# Engineering an antibody interface with HspR

The target was the heat shock protein HspR from Chloroflexota: MMEIQVSAVEVVDEDQPRYRIGTVAAMVQLHPQTIRYYESIGLISPRRVRGRMRLYSERDVARLRQIVELTRLGVNLAGVEIILRLREQIAALQAEIERLRAILEAERSSLSEPE

The starting antibody Fv, numbered sequentially along each chain, was: VH: EVQLVESGGGLVKPGGSLRLSCAASGFTFSQELMNWVRQAPGKGLEWVGRIRTKLLGYPTDYAAPVKGRFTISRDDSKNTLYLQMNSLKSEDTAVYYCTTLILDVSEDTFPNYWGQGTLVTVSS VL: QSVLTQPPSVSGAPGQRVTISCTGSSSNLGADDSLYWYQQLPGTAPKLIIYGNDLRPSGVPDRFSASKSGPSASLAITGLQAEDEADYYCQSDPLGPTGSEVFGTGTKVTVL

Predicted complex (target, then binder):
């Protein structure tokens, strides 16, 4: 079974499970046990495949890099959780602002066109 | 210093109930998952179950022999872990321990803490 | 039902090396799972001596070492001392997202 064939999707899916824990540990320079600990308390949520195999997405790796950055600055894990949640809220609000701006530009164009 | 102290053990008849407590101090209890482990007299260690953090919504997991009879809960405001044991059987006789692994971020190590245990005896 | 198998006992003279095997399957001790080892002295709570397959907590002597290859692992004690007489347990992945943490059957180490 074991290699799942990725279909021809034109864009890299940041949420696609891709990496095993050993690869991720090397990528972010953490011990695998530290990554398992972060999962155990809910800071990351990698997908499990075939019961026990953890696969990490590009988004998981990016989140781990942020955790490493913040812990190196001396932020405790409660603070790390809050900061990461706030960053996600900011990104969601920015996306909503862009959606609303697109709607307003479409309505402004239909109202303000000279014809 | 980190301390875990179990209490509530005792003698109970089959079919009875007991509630165990584990009082925690010296660490941020609310950030750690907690386990119950038991050891029957003269026997090996047996994992009973665990409860995770509020961040995950307090999910619990149980070993098969205790599913449906035991319930793990926690009160983060009191730094206390609980084990509610119902429909007790003679095979539940054991010393019950609470235990946790805590990440030491500065040293990147996992100190492990156990309580002293509390004895539960299920006997007619 | 899932079991990590250990020998019931091993023994050695002071100064010698003993090893304790811990054998599972891909379902309870897979390639990405980590293994922990505990020492339990008589009448006391267990103490962690190996985590993450081969790492020692602070304060554990370097005469304790461990390795894991697939579903098989071993703990080694070199320079065996009287204080090492205890029960030893392996455990799979106590930090996993599921509740399938499994202890080994336990090994009594006797110092002759």
């Amino acid at each position: 079974m074991m290699e799942i064939q990725v279909s021809a999707v034109e864009v890299v899916d940041e949420d696609q499970p891709r990496y095993r824990i050993g690869t991720v540990a090397a990528m972010v320079q953490l011990h695998p046990q530290t990554i398992r600990y972060y999962e155990s308390i809910g800071l990351i949520s990698p997908r499990r495949v075939r019961g026990r195999m953890r696969l990490y997405s590009e988004r998981d790796v990016a989140r781990l890099r942020q955790i490493v950055e913040l812990t190196r600055l001396g932020v405790n894990l409660a603070g790390v959780e809050i900061i990461l949640r706030l960053r996600e809220q900011i990104a969601a609000l920015q996306a909503e602002i862009e959606r609303l701006r697109a709607i307003l530009e479409a309505e402004r164009s239909s109202l303000s066109e000279p014809e | 210093e980190v301390q875990l102290v179990e209490s509530g053990g005792g003698l109970v008849k089959p079919g009875g109930s007991l509630r165990l407590s584990c009082a925690a101090s010296g660490f941020t209890f609310s950030q750690e998952l907690m386990n119950w482990v038991r050891q029957a007299p003269g026997k090996g260690l047996e994992w009973v179950g665990r409860i995770r953090t509020k961040l995950l919504g307090y999910p619990t997991d149980y070993a098969a022999p205790v599913k449906g009879r035991f319930t793990i809960s926690r009160d983060d405001s009191k730094n206390t872990l609980y084990l509610q044991m119902n429909s007790l059987k003679s095979e539940d006789t054991a010393v019950y321990y609470c235990t946790t692994l805590i990440l030491d971020v500065s040293e990147d190590t996992f100190p492990n803490y156990w309580g002293q245990g509390t004895l539960v005896t299920v006997s007619s | 039902q899932s079991v990590l198998t250990q020998p019931p006992s091993v023994s050695g003279a002071p100064g010698q090396r003993v090893t304790i095997s811990c054998t599972g399957s891909s379902s309870n001790l897979g390639a990405d799972d980590s293994l922990y080892w505990y020492q339990q002295l008589p009448g006391t709570a267990p103490k962690l001596i190996i985590y993450g397959n081969d790492l020692r907590p602070s304060g554990v002597p370097d005469r304790f070492s461990a390795s894991k290859s697939g579903p098989s692992a071993s703990l080694a004690i070199t320079g065996l001392q009287a204080e090492d007489e205890a029960d030893y347990y392996c455990q799979s992945d106590p930090l996993g997202p599921t509740g399938s943490e499994v202890f080994g059957t336990g090994t009594k180490v006797t110092v002759l």

All structures and effects on binding below are computed predictions, presumably sensible but never measured.

## The heavy-chain loops

In trial 1, heavy-chain Asp108Glu in CDR-H3 was predicted to boost binding. The aspartate had hydrogen-bonded to target Thr34. Glutamate, one methylene longer, kept that bond, added one to the backbone of target His31, and lay against target Leu30, His31 and Thr34. The broader packing may explain the gain. This variant became the working design.

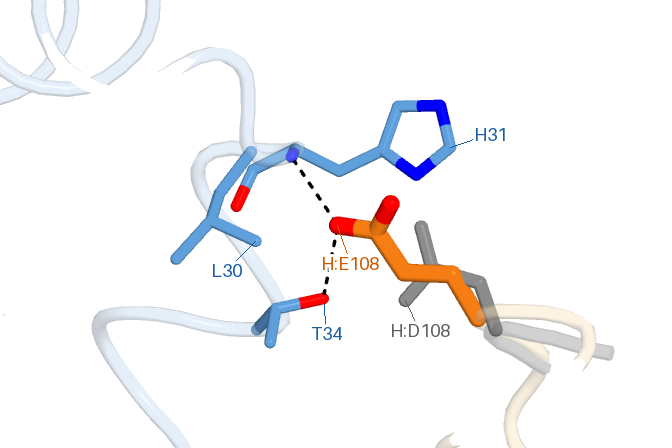
Heavy-chain Asp108Glu beside target Leu30, His31 and Thr34, with the old side chain gray, the new one orange and target residues blue. Here and below, any dashes link polar atoms that lie close in one sampled model; some don't hold up in repeat predictions, and the text doesn't count them.

Trial 2, heavy-chain Gln31Phe in CDR-H1, left predicted binding about the same. Glutamine had only grazed the target, whereas the ring settled against target Ile41, Leu77, Ala78 and Glu81. Phenylalanine suits this largely nonpolar patch, but light-chain Leu95 lost its contact with target Ser40, perhaps offsetting the benefit. The change was not kept.

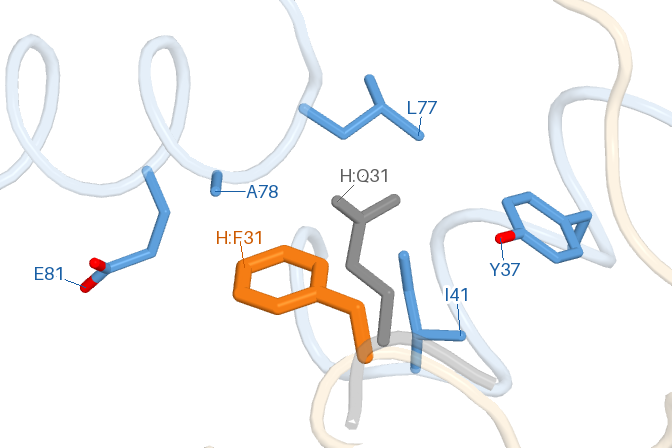
Heavy-chain Gln31Phe with target Tyr37, Ile41, Leu77, Ala78 and Glu81.

Heavy-chain Arg52Tyr in CDR-H2, trial 3, was predicted to diminish binding greatly. The arginine had only brushed target Ser40, and the variant could not be placed reliably on the target, so the contacts do not explain the loss. Arginine may have supported the surrounding loops in a way that a rigid ring could not. It was retained.

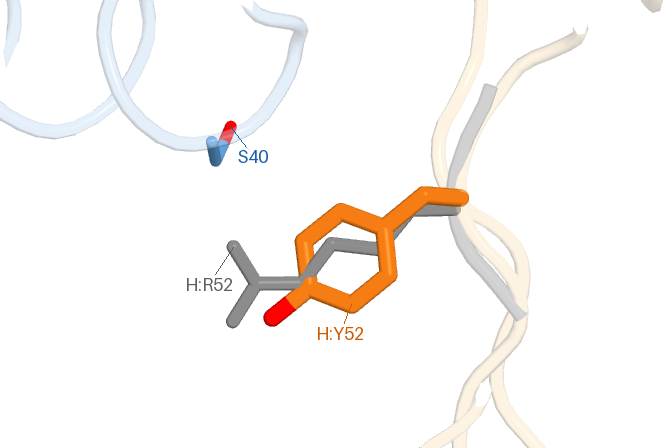
Heavy-chain Arg52Tyr near target Ser40, with the variant laid onto the working design's pose.

Trial 4 paired heavy-chain Arg52Lys with heavy-chain Val105Pro in CDR-H3 and was predicted to diminish binding. Lysine preserved the charge and the faint contact with target Ser40. Proline gave up the packing of valine against target Thr71 and Leu77, while heavy-chain Thr53 and Glu108 also lost packing. Reduced nonpolar contact is a plausible cause, although neither change was tested alone. Both were discarded.

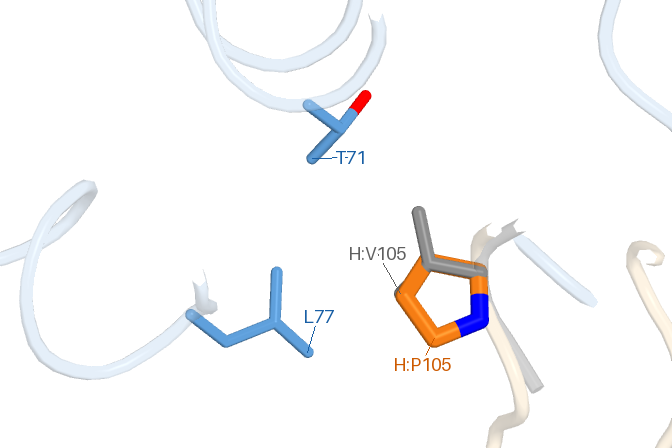
Heavy-chain Val105Pro with target Thr71 and Leu77.

## Both chains around target Gln33 to Gly42

In trial 5, heavy-chain Phe110His in CDR-H3 and light-chain Ser34Glu in CDR-L1 were together predicted to diminish binding sharply. The phenylalanine had rested on target Gln33, Thr34 and Tyr37, and the serine had hydrogen-bonded to target Gln33 and Arg36. No dependable bound arrangement emerged for the variant. A more polar ring and a larger, charged side chain may have fitted this helix poorly, and neither was adopted.

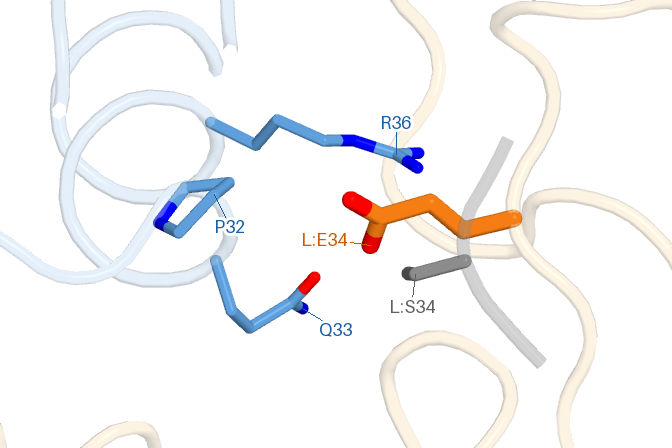
Light-chain Ser34Glu with target Pro32, Gln33 and Arg36.

Light-chain Leu95Pro in CDR-L3 made little difference to predicted binding in trial 6. Leucine had lain against target Tyr37 and Ser40. Proline instead touched target Arg52 and made a backbone hydrogen bond to target Arg48, which lost its packing with light-chain Pro97. The exchange appeared roughly even, and the working design kept leucine.

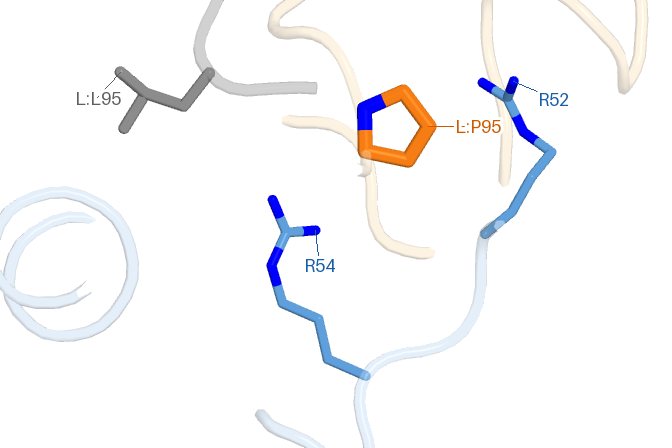
Light-chain Leu95Pro near target Arg52 and Arg54, with the earlier binder laid onto the new pose.

Trial 7 combined heavy-chain Arg52Asp, heavy-chain Leu103Phe in CDR-H3 and light-chain Asp33Phe in CDR-L1, a set predicted to diminish binding severely. Heavy-chain Leu103 had nestled against target Thr34, Tyr37 and Tyr38, and light-chain Asp33 had formed a salt bridge with target Arg52. The variant's position was too uncertain to assign new contacts. Charge reversal, crowding or removal of the bridging carboxylate could each have contributed. The set was dropped.

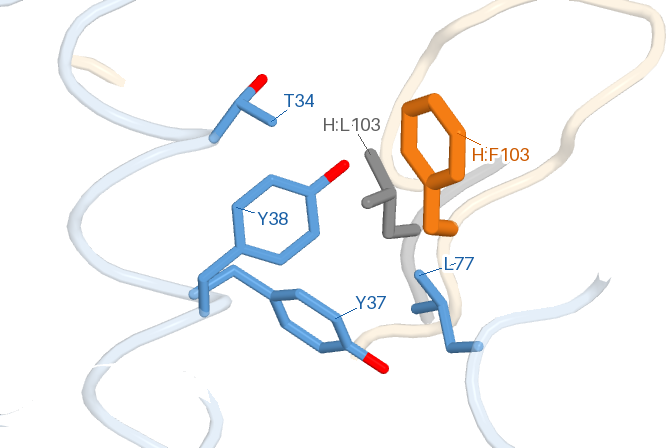
Heavy-chain Leu103Phe near target Thr34, Tyr37, Tyr38 and Leu77, with the variant laid onto the working design's pose.

Predicted binding held steady in trial 8, heavy-chain Leu56Thr in CDR-H2. Leucine had covered target Ile41 and Gly42, which the smaller threonine only skimmed. Meanwhile heavy-chain Leu33 gained packing against target Ser40, possibly in compensation. The working design stayed as it was.

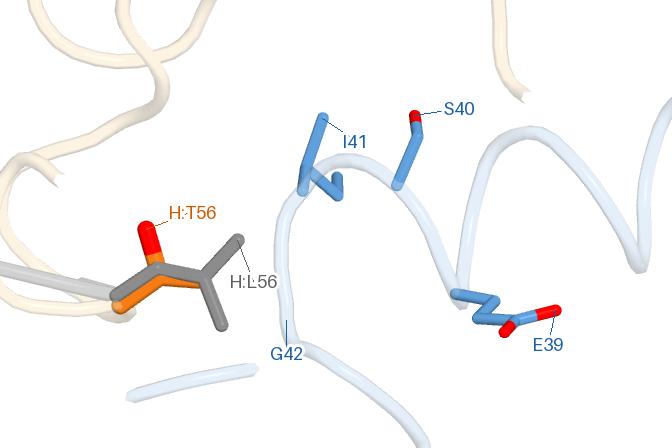
Heavy-chain Leu56Thr with target Glu39, Ser40, Ile41 and Gly42.

## CDR-H1 and CDR-H3 against the target helices

Trial 9 brought together heavy-chain Gln31Phe, Phe110Leu and Pro111Phe, and was predicted to boost binding. Heavy-chain Phe31 again covered target Ile41, Leu77, Ala78 and Glu81. Heavy-chain Leu110 kept the contact with target Tyr37 but released Gln33 and Thr34. Neither residue at heavy-chain position 111 touched the target consistently, so any effect there was probably indirect, perhaps through loop shape. Since Gln31Phe alone had been neutral, the gain seemed to need at least one of its companions. All three entered the working design.

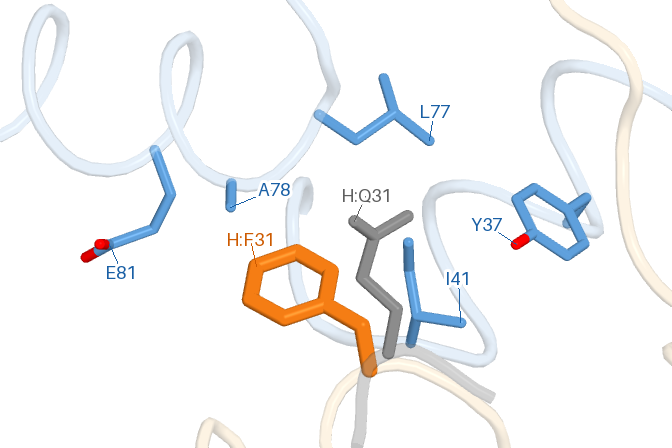
Heavy-chain Gln31Phe among target Tyr37, Ile41, Leu77, Ala78 and Glu81.

In trial 10, heavy-chain Glu108Leu was predicted to leave binding essentially unchanged. Leucine lost the hydrogen bonds to target His31 and Thr34 and made only glancing contact with target Leu30, Thr34 and Tyr38. Those bonds may have been worth little overall, because a carboxylate must shed water to form them, a cost that leucine avoids. Glutamate stayed.

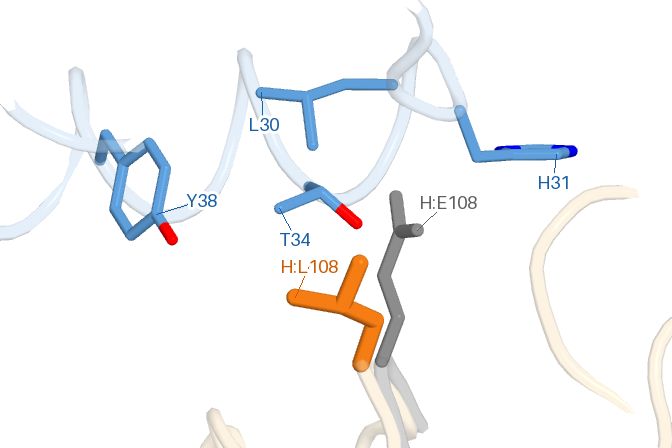
Heavy-chain Glu108Leu with target Leu30, His31, Thr34 and Tyr38.

Heavy-chain Ser106Pro, Glu108Asp and Leu110Phe, all in CDR-H3, had no clear net effect on predicted binding in trial 11. Position 106 made no lasting target contact before or after. Aspartate kept only the hydrogen bond to target Thr34, while phenylalanine recovered packing against target Gln33 and Thr34. The loss and gain may have cancelled, and none of these changes was carried forward.

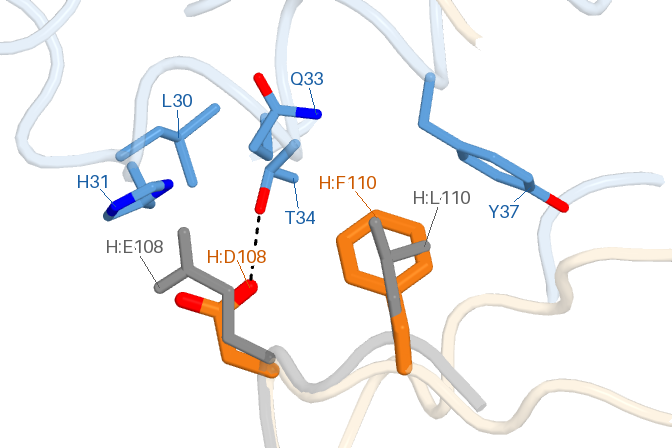
Heavy-chain Glu108Asp and Leu110Phe with target Leu30, His31, Gln33, Thr34 and Tyr37.

## The target's arginines and the surface around Tyr37

Trial 12, heavy-chain Leu33Val in CDR-H1 with light-chain Asp32Glu in CDR-L1, was predicted to boost binding. The leucine had packed against target Ser40, whereas valine only brushed Ser40 and Ile41. The glutamate kept a backbone hydrogen bond to target Arg36 but traded a salt bridge with target Arg20 for packing against Met53. Exposed salt bridges often contribute little, so the trade may have been favorable, though neither change was isolated. Both joined the working design.

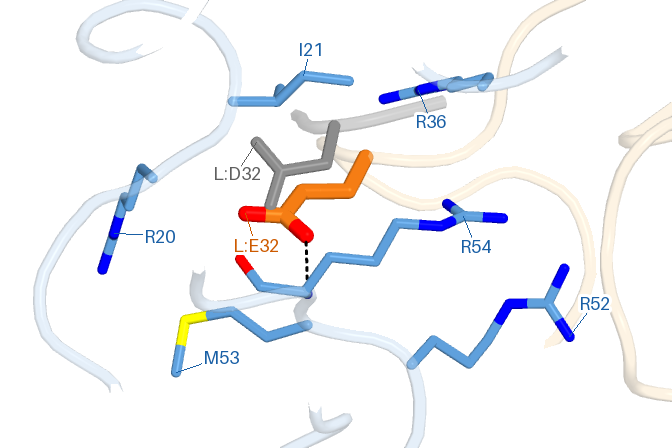
Light-chain Asp32Glu with target Arg20, Ile21, Arg36, Arg52, Met53 and Arg54.

In trial 13, heavy-chain Phe31Gly and Arg52Asn, with light-chain Pro97Asp in CDR-L3, were predicted to diminish binding greatly. Glycine abandoned the packing against target Leu77, Ala78 and Glu81, while asparagine hydrogen-bonded to the backbone of target Ser40. Where proline had leaned on target Arg48, aspartate formed salt bridges with target Arg36, Arg48 and Arg54 but sat near the like-charged Glu39. Lost packing, repulsion and looser loops may have outweighed the new polar contacts. The variant was set aside.

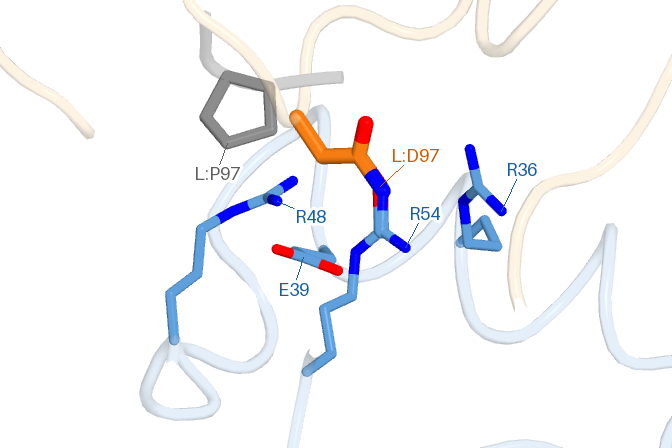
Light-chain Pro97Asp with target Arg36, Glu39, Arg48 and Arg54.

Heavy-chain Val33Ala and Leu103Ile, together with light-chain Asp33Lys, were predicted to diminish binding in trial 14. Alanine lost valine's faint contacts, and isoleucine held target Thr34 and Tyr37 but no longer Tyr38. Lysine removed the salt bridge with target Arg52, bringing positive charge to a loop that faced an arginine-rich surface. Any of these could have mattered, and none was kept.

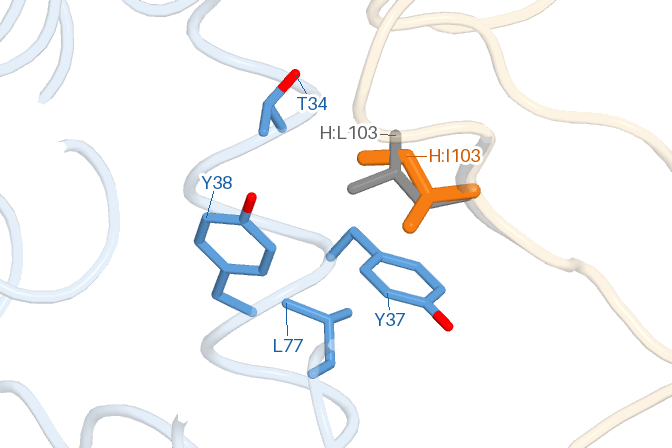
Heavy-chain Leu103Ile with target Thr34, Tyr37, Tyr38 and Leu77.

Trial 15 introduced heavy-chain Glu32Phe in CDR-H1, which was predicted to diminish binding. Ring packing replaced the glutamate's hydrogen bond to target Tyr37. Although backbone hydrogen bonds appeared elsewhere, heavy-chain Glu108 lost its packing against target Leu30 and His31. The site probably suited a polar partner for the tyrosine better than a bulky ring, and glutamate was retained.

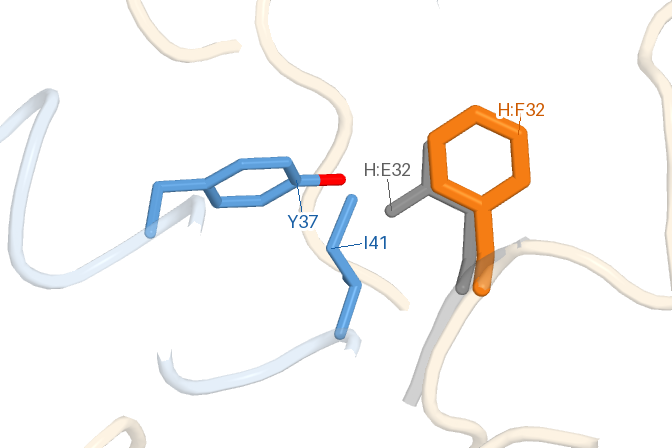
Heavy-chain Glu32Phe with target Tyr37 and Ile41.

## The interface as a whole

The best design was the one from trial 12, predicted to bind far better than the starting antibody. It carried heavy-chain Gln31Phe, Leu33Val, Asp108Glu, Phe110Leu and Pro111Phe, plus light-chain Asp32Glu.

Its sequence was: VH: EVQLVESGGGLVKPGGSLRLSCAASGFTFSFEVMNWVRQAPGKGLEWVGRIRTKLLGYPTDYAAPVKGRFTISRDDSKNTLYLQMNSLKSEDTAVYYCTTLILDVSEETLFNYWGQGTLVTVSS VL: QSVLTQPPSVSGAPGQRVTISCTGSSSNLGAEDSLYWYQQLPGTAPKLIIYGNDLRPSGVPDRFSASKSGPSASLAITGLQAEDEADYYCQSDPLGPTGSEVFGTGTKVTVL

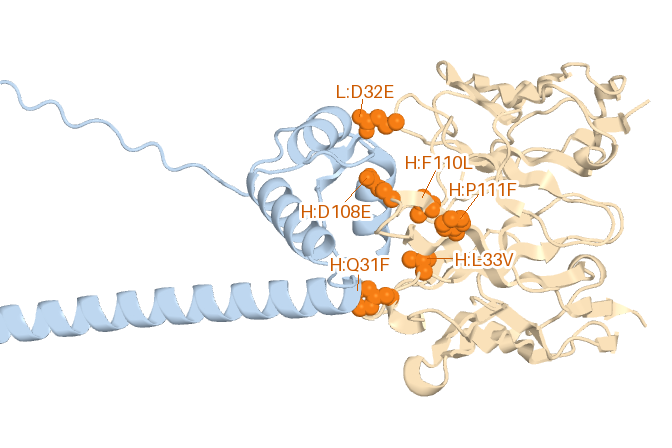
The final complex, with the target pale blue, the binder pale orange and side chains that differ from the start as orange spheres.

Against the target's helices, the predictions favored nonpolar heavy-chain side chains: Phe31 on target Leu77 and Ala78, Leu103 on Tyr37 and Tyr38, Val105 on Thr71 and Leu77, and leucine or phenylalanine at position 110 on Tyr37. Support for these came from combined changes. Single changes favored heavy-chain Glu32 as a hydrogen-bond partner for target Tyr37, and glutamate over aspartate at heavy-chain position 108, where leucine served about as well as glutamate.

On the light chain, the favored design offered Asp33 and Asp93 to target Arg52, Glu32 to target Met53, and the hydroxyl-bearing Ser34 and Tyr36 to target Gln33.

The predictions argued against replacing heavy-chain Arg52, despite its slight contact: every variant lacking it fared worse, though only tyrosine was tested alone. They also disfavored combinations that removed the charge of light-chain Asp33, paired heavy-chain His110 with light-chain Glu34, or stripped packing from the patch around target Leu77, even when new salt bridges formed elsewhere.